# Mutations in a minibinder against a FemA/FemB family protein

An arginine projects from a loop of the target, a peptidoglycan bridge formation glycyltransferase of the FemA/FemB family from Oscillospiraceae. Beside it lie a largely hydrophobic pocket and an alanine-rich helix, and a 93-residue minibinder is modelled across this site. All structures and binding effects described here come from computation rather than measurement.

Target sequence: MELLKPEQYGEAEAFVSHHRSGSFMQSPAWAKVKPNWKHEIAARRGPDGKLKGVMSILIMPMGPGALLYAPRGPVCDYDDRDTLADLLAGAAAVAKKHHAHILKMDPYILEGDKQHIELFQSLGCSFTPDAAFKDTIQPRYNYMLPYLEGLSEEELLSKFARETRYYIRYPGKHGVTCRWGDDCLDDFYRVYSETGERQGFNIRPKEYLAGFLKAFPAHARMYMCYSEQGAPICGGLAVNYAGKTAHVYGCSSDDHELRRLRATYLLQWEMMKWALSTGCWVYDMQGVAVRPEDSLQLYNVLGFKQNFTGEIVTTAGEFRIVYNAAVNTAMEAALKVRSKLMHR

Starting binder sequence: MDIFRNMSEDELRRIFRRRYRRNSRGSEDLNDDDLEYFTDRKGDLQVLVAAQRSRDGRHLNIWALVYSERDREYQFIDIGSFTEEQEFDLRHF

A model of the two together, with the target as the first chain:
């Protein structure tokens, strides 16, 4: 086990971006998107000196403790118990250095994967498979289009219902265009902030989205659809990384006349074409809710996402190691009080 | 068992108020409504929490009194405050 120095982060980037279990949230560049978090990378090397595993860890100081978070990590072969154990020993070293009370991880381990769930538990992790929607950092349910590897555009289109194929073509017949570029940011943010302001949702500041694009110049794209008259209709920030394309942030105009143009179907199709053209095996439409009481917003988007003939991918949940039980208990209670006072 | 674990709610409130006054960043006293209790599944008291807005209204200051099994006593913890972006990341990473 070792903690990587910054000059080794390029090696970690290459490992994560080419690993089947890799995620853009495990990229060393992700820390640049999260400047308020401290950052450490735990690693294991084989006898040949090459990386066998990486765990990129973000650190949020919290009172007398800290939260360690490895989003979608660790990155390794989950059948390799020795590598996983060594990465967790690295996380414990980070916890000692930063006085952390807890480590949280949410790898893409499916709810039925008893073998890997039990492996993590055997190494000292607990997890909460029935945790309430708001009690985990990442959504447990994600809508995905799997099995894209090797598909042509026409083959993917043939998987959609006739109505979906019609709606994909409909915006273009009515003069809607879709493009991508960092210069879409002003238009994206105008639509994004207007929706959040009207609905009372907290949104990311414009500088955060700019920093996201800057951190991932080859892997992130900001797509934007425009009416024939040049009005911005909807947009998406997509990330293409480690064989996966994810729709991370979205915005859509509430203007009734613009919504009738069905530009959101063209937007999704353009981002799916990017997944296909780069050989991704999955297009990830991100979180949904299966019950309205968990999140009405994410429940309401499930119907739209289902138009693309994908599936709900359900993860096992969030894996945790508690390093200081008293501090963790106090912090969990404090966050509940805070949520109540902020009406959340 | 440890005598600190068997304290009544009123005794714990008095301990909390005493330690709060020593550690407060402001001069304002706590009302009983500022304190919230959390228990485990068996109904045993685990933690008391107090929260107050900062004088400038920009932050929420939080303190807790929690039983430490390791130390076999209640510990008073200054949780501190969070920036708006940190709070957003805790909810919407």
């Amino acid at each position: 086990m070792e903690l990587l120095k910054p000059e080794q982060y390029g090696e970690a980037e290459a490992f994560v971006s080419h690993h089947r279990s890799g995620s853009f949230m495990q990229s060393p560049a992700w820390a640049k998107v999260k400047p308020n978090w401290k950052h450490e990378i735990a690693a294991r090397r084989g006898p040949d000196g090459k990386l066998k595993g990486v765990m990129s860890i973000l650190i949020m100081p919290m009172g007398p403790g800290a939260l360690l978070y490895a989003p979608r990590g660790p990155v390794c072969d989950y059948d390799d118990r020795d590598t996983l154990a060594d990465l967790l020993a690295g996380a414990a070293a980070v916890a000692k250095k930063h006085h952390a009370h807890i480590l949280k991880m949410d790898p893409y381990i499916l709810e039925g994967d008893k073998q890997h769930i039990e492996l993590f538990q055997s190494l000292g992790c607990s997890f909460t498979p029935d945790a309430a929607f708001k009690d985990t950092i990442q959504p447990r349910y994600n809508y995905m289009l799997p099995y894209l590897e090797g598909l042509s555009e026409e083959e993917l289109l043939s998987k959609f219902a006739r109505e979906t194929r019609y709606y994909i073509r409909y915006p273009g017949k009515h003069g809607v265009t879709c493009r991508w570029g960092d210069d879409c940011l002003d238009d994206f943010y105008r639509v994004y902030s207007e929706t959040g302001e009207r609905q009372g949702f907290n949104i990311r500041p414009k500088e955060y989205l700019a920093g996201f694009l800057k951190a991932f110049p080859a892997h992130a794209r900001m797509y934007m659809c425009y009416s024939e008259q040049g009005a911005p209709i909807c947009g998406g920030l997509a990330v293409n990384y480690a064989g996966k394309t994810a729709h991370v942030y979205g915005c859509s105009s509430d203007d009734h006349e613009l919504r009738r143009l069905r530009a959101t179907y063209l937007l999704q199709w353009e981002m799916m074409k990017w997944a296909l053209s780069t050989g991704c095996w999955v297009y990830d439409m991100q979180g949904v809710a299966v019950r309205p009481e968990d999140s009405l917003q994410l429940y309401n988007v499930l119907g739209f996402k289902q138009n693309f003939t994908g599936e709900i991918v359900t993860t096992a949940g969030e894996f945790r190691i508690v390093y200081n039980a008293a501090v963790n208990t106090a912090m969990e209670a404090a966050l509940k009080v805070r949520s109540k006072l902020m009406h959340r | 068992m440890d005598i600190f674990r068997n304290m009544s709610e009123d005794e714990l409130r008095r301990i909390f108020r005493r330690r709060y006054r020593r550690n407060s960043r402001g001069s304002e006293d706590l009302n009983d409504d500022d304190l919230e209790y959390f228990t485990d599944r068996k109904g045993d008291l685990q933690v008391l929490v107090a929260a107050q807005r900062s004088r400038d209204g920009r932050h929420l200051n939080i303190w807790a009194l929690v039983y430490s099994e390791r130390d076999r006593e209640y510990q008073f913890i200054d949780i501190g405050s969070f920036t708006e972006e940190q709070e957003f990341d805790l909810r919407h990473f």

The binder's four strands lie against the target helix, which runs from about Ala325 to Met342. Its second helix and tail reach the pocket and the arginine, Arg204. Every mutation is in the binder, and each mutant is compared with the reference, the best design so far.

## 1. Positions 47 and 88

For the mutant with valine 47 to leucine and phenylalanine 88 to tyrosine, the interface is predicted to bind worse. Leu47, on the second strand, adds target Thr329 to its contacts with Ala330 and Ala333. Tyr88, in the second helix, still lies against target Asn202, Ile203 and Arg204 and gains backbone hydrogen bonds there. These gains leave the decline unexplained, although binder Glu36 and Arg91 lose packing.

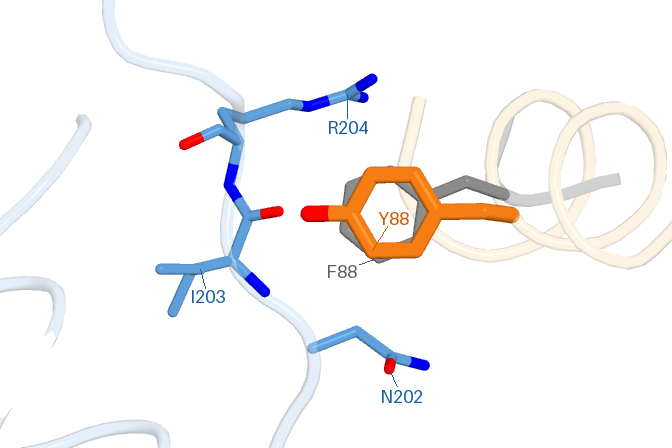
Phenylalanine 88 to tyrosine beside Asn202, Ile203 and Arg204, with the old side chain gray, the new one orange and target residues blue. In every panel, a dashed line is a polar contact in that particular model; the discussion ignores those that don't recur across predictions.

## 2. Positions 60 and 89

When leucine 60 to isoleucine and aspartate 89 to glutamate are introduced, the predicted complex is about as tight as before. Ile60, on the third strand, keeps target Arg338 and Leu341 and adds Met342. Glu89 retains the salt bridges to target Lys34 and Arg204 and the hydrogen bond to Trp37, while its packing moves from Trp37 to Met60. Both mutations conserve the chemistry, which may explain the tolerance. Neither is kept.

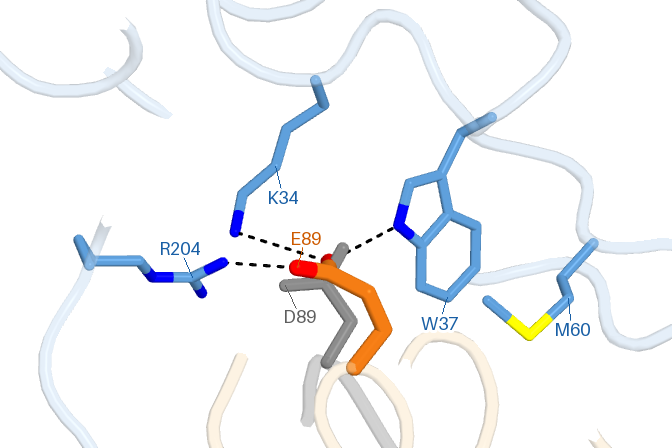
Aspartate 89 to glutamate among target Lys34, Trp37, Met60 and Arg204.

## 3. Positions 77 and 85

Should isoleucine 77 to glutamate and glutamate 85 to alanine be adopted, the target is expected to be held far more weakly. On the fourth strand, Ile77 covers target Pro64 and Val327, whereas glutamate only grazes Pro64. Ala85 cannot supply the hydrogen bond to target Asn36. A charge probably suits the nonpolar patch poorly, but either loss could contribute.

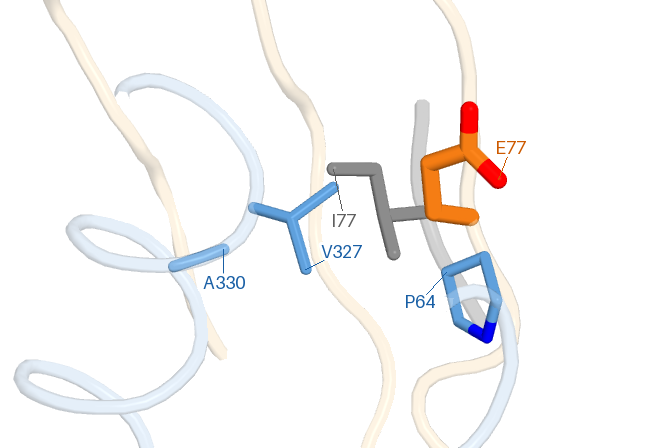
Isoleucine 77 to glutamate near target Pro64, Val327 and Ala330.

## 4. Positions 66 and 93

With valine 66 to isoleucine and phenylalanine 93 to arginine, predicted binding is far worse, and the binder cannot be placed reliably. In the reference, Val66 rests on target Ala326, Thr329 and Ala330. The terminal Phe93 fills the pocket lined by target Met25, Trp30, Lys34, Trp37, Leu58, Tyr69, Pro71 and Ile137. Burying arginine there would plausibly be costly, though the extra bulk at 66 may also matter.

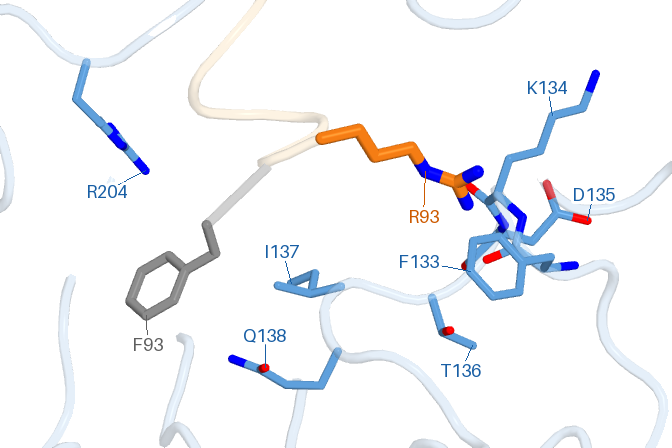
Phenylalanine 93 to arginine, overlaid on the reference pose near target Ile137, Gln138 and Arg204.

## 5. Positions 60 and 92

When leucine 60 to isoleucine is combined with histidine 92 to serine, the modelled complex is tighter. Ile60 keeps target Leu341 and trades Arg338 for Met342, and Ser92 preserves the tail's backbone hydrogen bond to target Arg204. Binder Thr83 and Glu84 gain contacts with the target helix, while the fourth strand loses its backbone bond to target Gly63. Ile60 also appears in the neutral mutant 2, so serine may be helping, but it is never tested alone. This mutant becomes the reference.

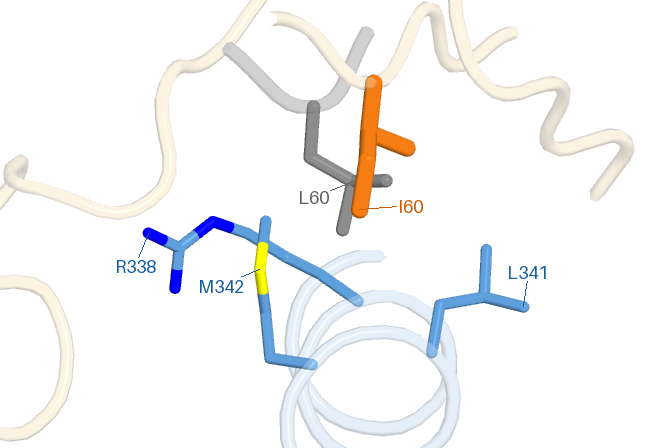
Leucine 60 to isoleucine beside target Arg338, Leu341 and Met342.

## 6. Positions 42 and 62

Should lysine 42 to methionine and isoleucine 62 to tyrosine be adopted, the target is predicted to be held more tightly. Lys42, on the first strand, has no lasting contact, whereas methionine lies against target Thr329, Glu332 and Ala333. Tyr62, on the third strand, extends from target Ala334 to Arg338. The binder shifts, its Asp40 pairing with target Lys336 and its Glu36 switching from Lys340 to Arg344. Broader coverage of the helix is a likely reason for the gain, and both mutations are carried forward.

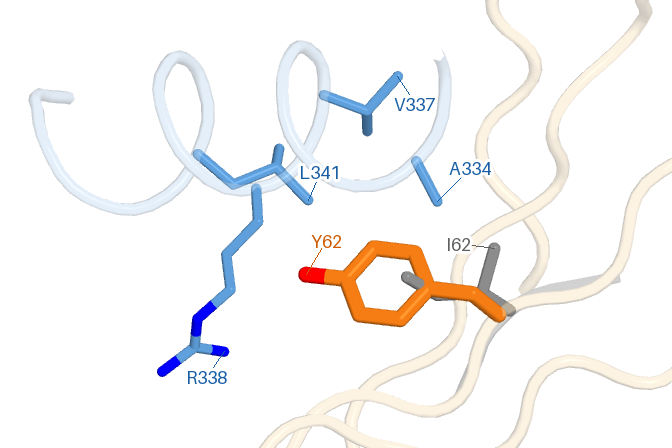
Isoleucine 62 to tyrosine against target Ala334, Val337, Arg338 and Leu341.

## 7. Positions 38 and 88

For the mutant with phenylalanine 38 to asparagine and phenylalanine 88 to alanine, the computed interface binds worse. Asn38, on the first strand, keeps target Val337 but loses Leu341. Ala88 gives up the packing along target Asn202 to Arg204, only brushing the arginine. Removing these rings probably leaves less nonpolar surface buried.

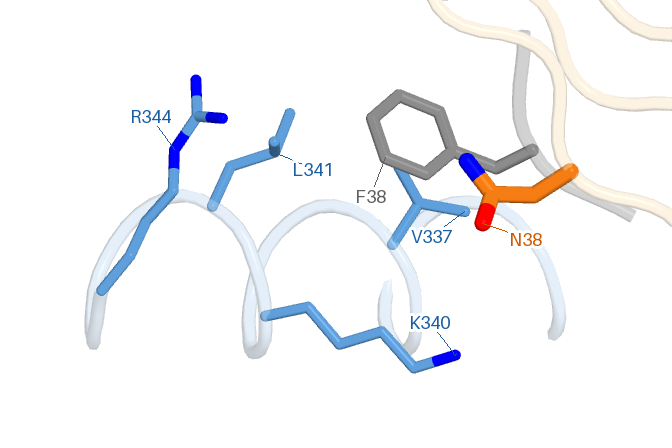
Phenylalanine 38 to asparagine near target Val337, Lys340, Leu341 and Arg344.

## 8. Positions 87 and 90

When glutamate 87 to methionine and leucine 90 to glutamine enter the second helix, the predicted complex is weaker. Met87 still touches target Arg338 but cannot form the salt bridge. Gln90 leaves target Met60 and Leu335 for Leu67, and binder Asp89 loses its bonds to target Lys34 and Trp37. The pair appears to unsettle both charge pairing and hydrophobic packing.

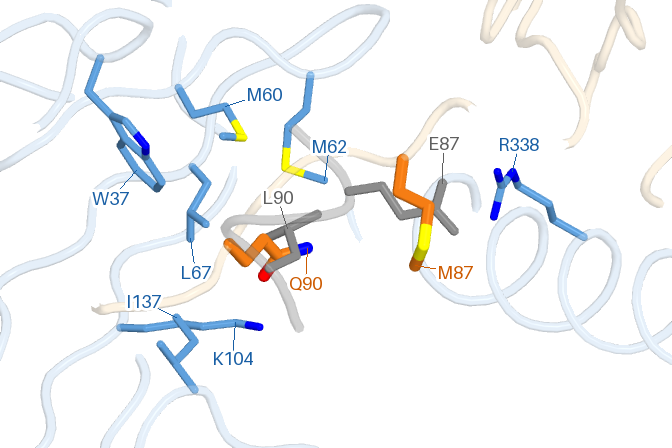
Leucine 90 to glutamine and glutamate 87 to methionine, with target Trp37, Met60, Leu67 and Arg338.

## 9. Positions 79 and 89

Should isoleucine 79 to arginine and aspartate 89 to proline be adopted, the target is expected to be held much more weakly. Ile79, on the fourth strand, packs against target Ala330, Met331 and Ala334, while arginine merely skims Pro64. Pro89 loses the links to target Lys34, Trp37 and Arg204, and the binder moves. A charge on a nonpolar face and a proline in a helix are each plausible causes.

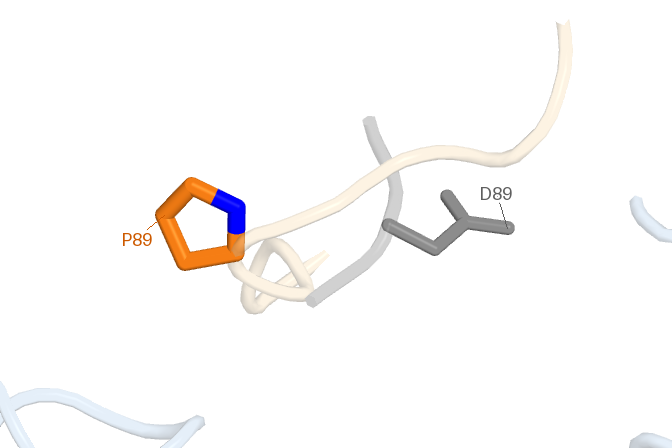
Aspartate 89 to proline, with the earlier binder overlaid on the new pose and no target residue close enough to draw.

## 10. Positions 79 and 91

For the mutant carrying isoleucine 79 to valine and arginine 91 to glutamine, the interface is predicted to bind worse. Val79 reaches the same target residues as isoleucine, and helix position 91 makes only glancing contact either way. Binder Leu90 loses target Leu335, and Ser92 loses its bond to Arg204. Valine may fill its space less fully, but the contacts give no clear cause.

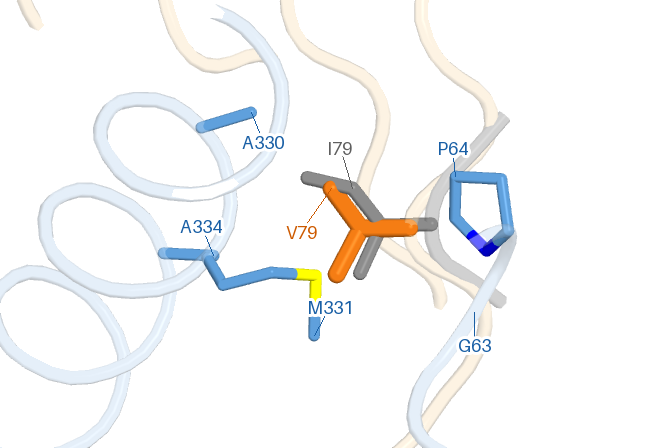
Isoleucine 79 to valine near target Pro64, Ala330, Met331 and Ala334.

## 11. Positions 85 and 93

When glutamate 85 to lysine and phenylalanine 93 to leucine are introduced, the modelled complex is weaker. Lys85 keeps the hydrogen bond to target Asn36. Leu93 retains target Met25 and Trp30 but leaves the rest of the pocket lining for Val248 and Tyr249, and binder Asp89 loses its bonds to target Lys34 and Trp37. Leucine may fit less well, or the reversed charge at 85 may disturb the pairing nearby.

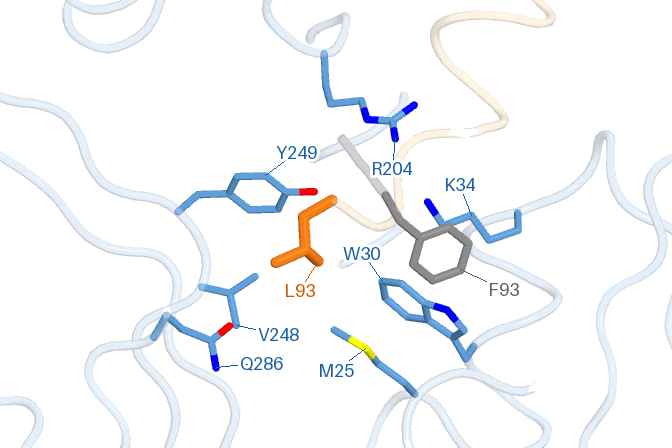
Phenylalanine 93 to leucine among target Met25, Trp30, Val248 and Tyr249.

## 12. Positions 62 and 77

With tyrosine 62 to glutamate and isoleucine 77 to tryptophan, the target is predicted to be held far more weakly. Glu62 keeps the tyrosine's partners and adds a salt bridge to target Arg338. Trp77, like isoleucine, touches target Pro64, Ala326, Val327 and Ala330. These contacts do not explain the fall. Binder Phe38 and Met42 lose packing, however, so the bulky ring or the charge beside target Ala334 may unseat the strands.

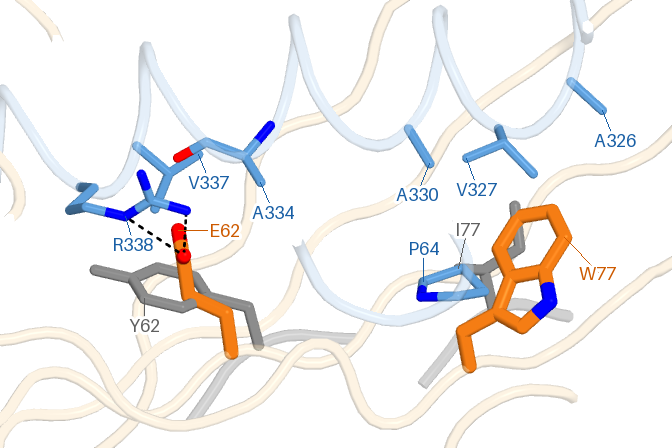
Isoleucine 77 to tryptophan and tyrosine 62 to glutamate, with target Pro64, Val327, Ala334 and Arg338.

## 13. Positions 49 and 62

For the mutant with valine 49 to alanine and tyrosine 62 to lysine, the computed interface binds far worse. Ala49, on the second strand, keeps target Ala333 and Ala334 but no longer reaches Val337. Lys62 replaces the packing on target Ala334 and Arg338 with a hydrogen bond to the Ala334 backbone. Together with mutant 12, this suggests that position 62 disfavors either charge, although neither mutant isolates it.

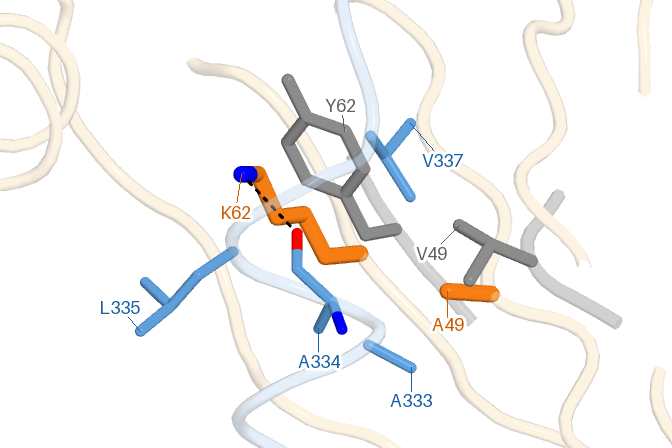
Valine 49 to alanine and tyrosine 62 to lysine near target Ala333, Ala334 and Val337, with the earlier binder overlaid on the new pose.

## 14. Positions 36 and 77

When glutamate 36 to arginine and isoleucine 77 to leucine are introduced, the predicted complex is essentially no different. Arg36, on the first strand, forfeits the salt bridge to target Arg344 and scarcely meets Leu341. Leu77 loses target Ala326 and Ala330 but still covers Pro64 and Val327. The bridge seems dispensable, and a similarly sized aliphatic residue appears adequate at 77. The reference stands.

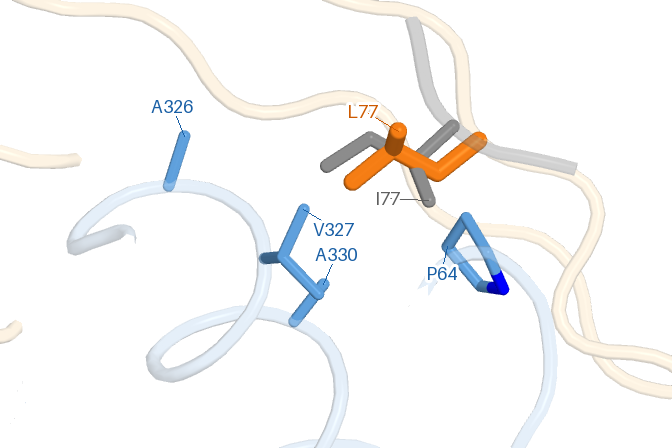
Isoleucine 77 to leucine beside target Pro64, Ala326, Val327 and Ala330.

## 15. Positions 42 and 91

Should methionine 42 to asparagine and arginine 91 to asparagine be adopted, the target is expected to be held more weakly. Neither asparagine keeps a stable contact. Met42 packs against target Thr329, Glu332 and Ala333, whereas Arg91 only grazes Asn202, so losing methionine is the likelier cause. Binder Asp40 also loses its salt bridge to target Lys336, and the first strand's contacts largely revert to their starting pattern.

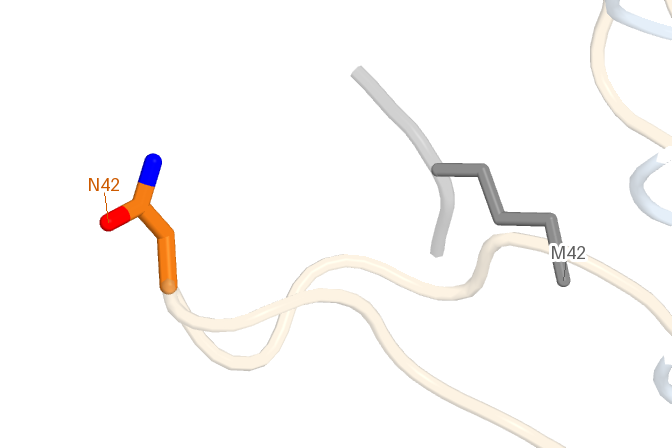
Methionine 42 to asparagine, with the earlier binder overlaid on the new pose and no target residue near enough to show.

## 16. Positions 47 and 86

For the mutant with valine 47 to leucine and glutamine 86 to histidine, the interface is predicted to bind worse. Leu47 keeps target Thr329 but loses Ala333, and the neighboring binder Leu45 and Val49 also lose packing. His86, in the second helix, stays on target Met60 without glutamine's hydrogen bond to the Pro61 backbone. Both mutants containing Leu47 decline, hinting that valine fits better, though the lost bond could contribute here.

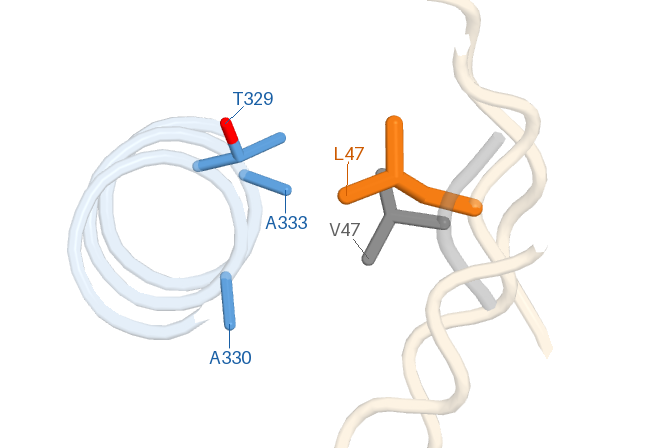
Valine 47 to leucine near target Thr329, Ala330 and Ala333.

## 17. Positions 87 and 93

When glutamate 87 to aspartate and phenylalanine 93 to methionine are introduced, the modelled complex is about equally tight. Asp87 loses its packing on target Arg338 but keeps the salt bridge. Met93 retains target Met25 and Trp30, exchanging the other pocket residues for Phe24 and Val248. Leucine moves similarly in mutant 11, so that decline may reflect its branched shape or the accompanying Lys85. Neither mutation is retained.

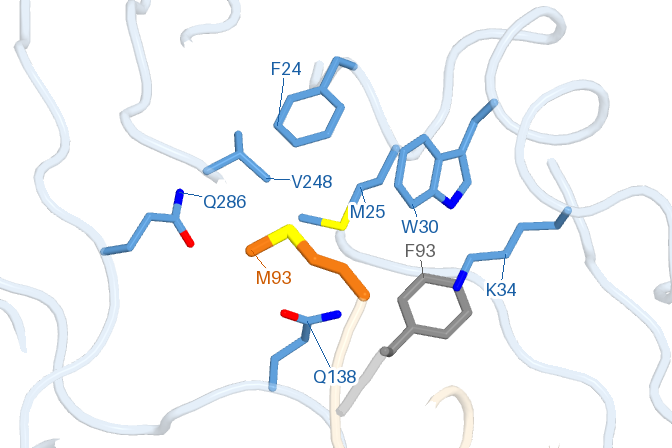
Phenylalanine 93 to methionine among target Phe24, Met25, Trp30 and Val248.

## The resulting design

The best design is mutant 6, which differs from the start by Met42, Ile60, Tyr62 and Ser92. It is predicted to bind far better than the starting binder, and its interface is modelled with confidence.

Final binder sequence: MDIFRNMSEDELRRIFRRRYRRNSRGSEDLNDDDLEYFTDRMGDLQVLVAAQRSRDGRHINYWALVYSERDREYQFIDIGSFTEEQEFDLRSF

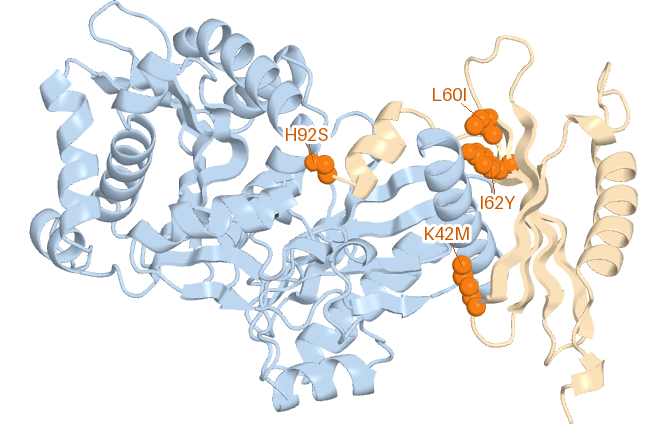
The final complex, with the target pale blue, the binder pale orange and side chains that differ from the start as orange spheres.

## What the predictions favor

Because the mutations come in pairs, single-position preferences are inferences. Against the target's alanine-rich helix, the predictions favor a continuous, largely nonpolar binder face. This has valines at 47, 49 and 66, isoleucine at 79, isoleucine or leucine at 60 and 77, and the longer reach of Phe38, Met42 and Tyr62.

At the pocket, they favor phenylalanine or methionine at binder position 93, supported by Phe88 along the target's Arg204 loop, Leu90 on target Met60, and serine at 92. Acidic residues suit binder position 89, between target Lys34 and Arg204, and position 87, facing target Arg338. Binder Glu85 and Gln86 supply hydrogen bonds that appear worth keeping.

The predictions argue against charges at binder positions 62, 77, 79 and 93, proline at 89, tryptophan at 77, and trimming the hydrophobic side chains that meet the target. An added hydrogen bond or salt bridge does not by itself ensure tighter predicted binding, so the packing of the whole face should be preserved first.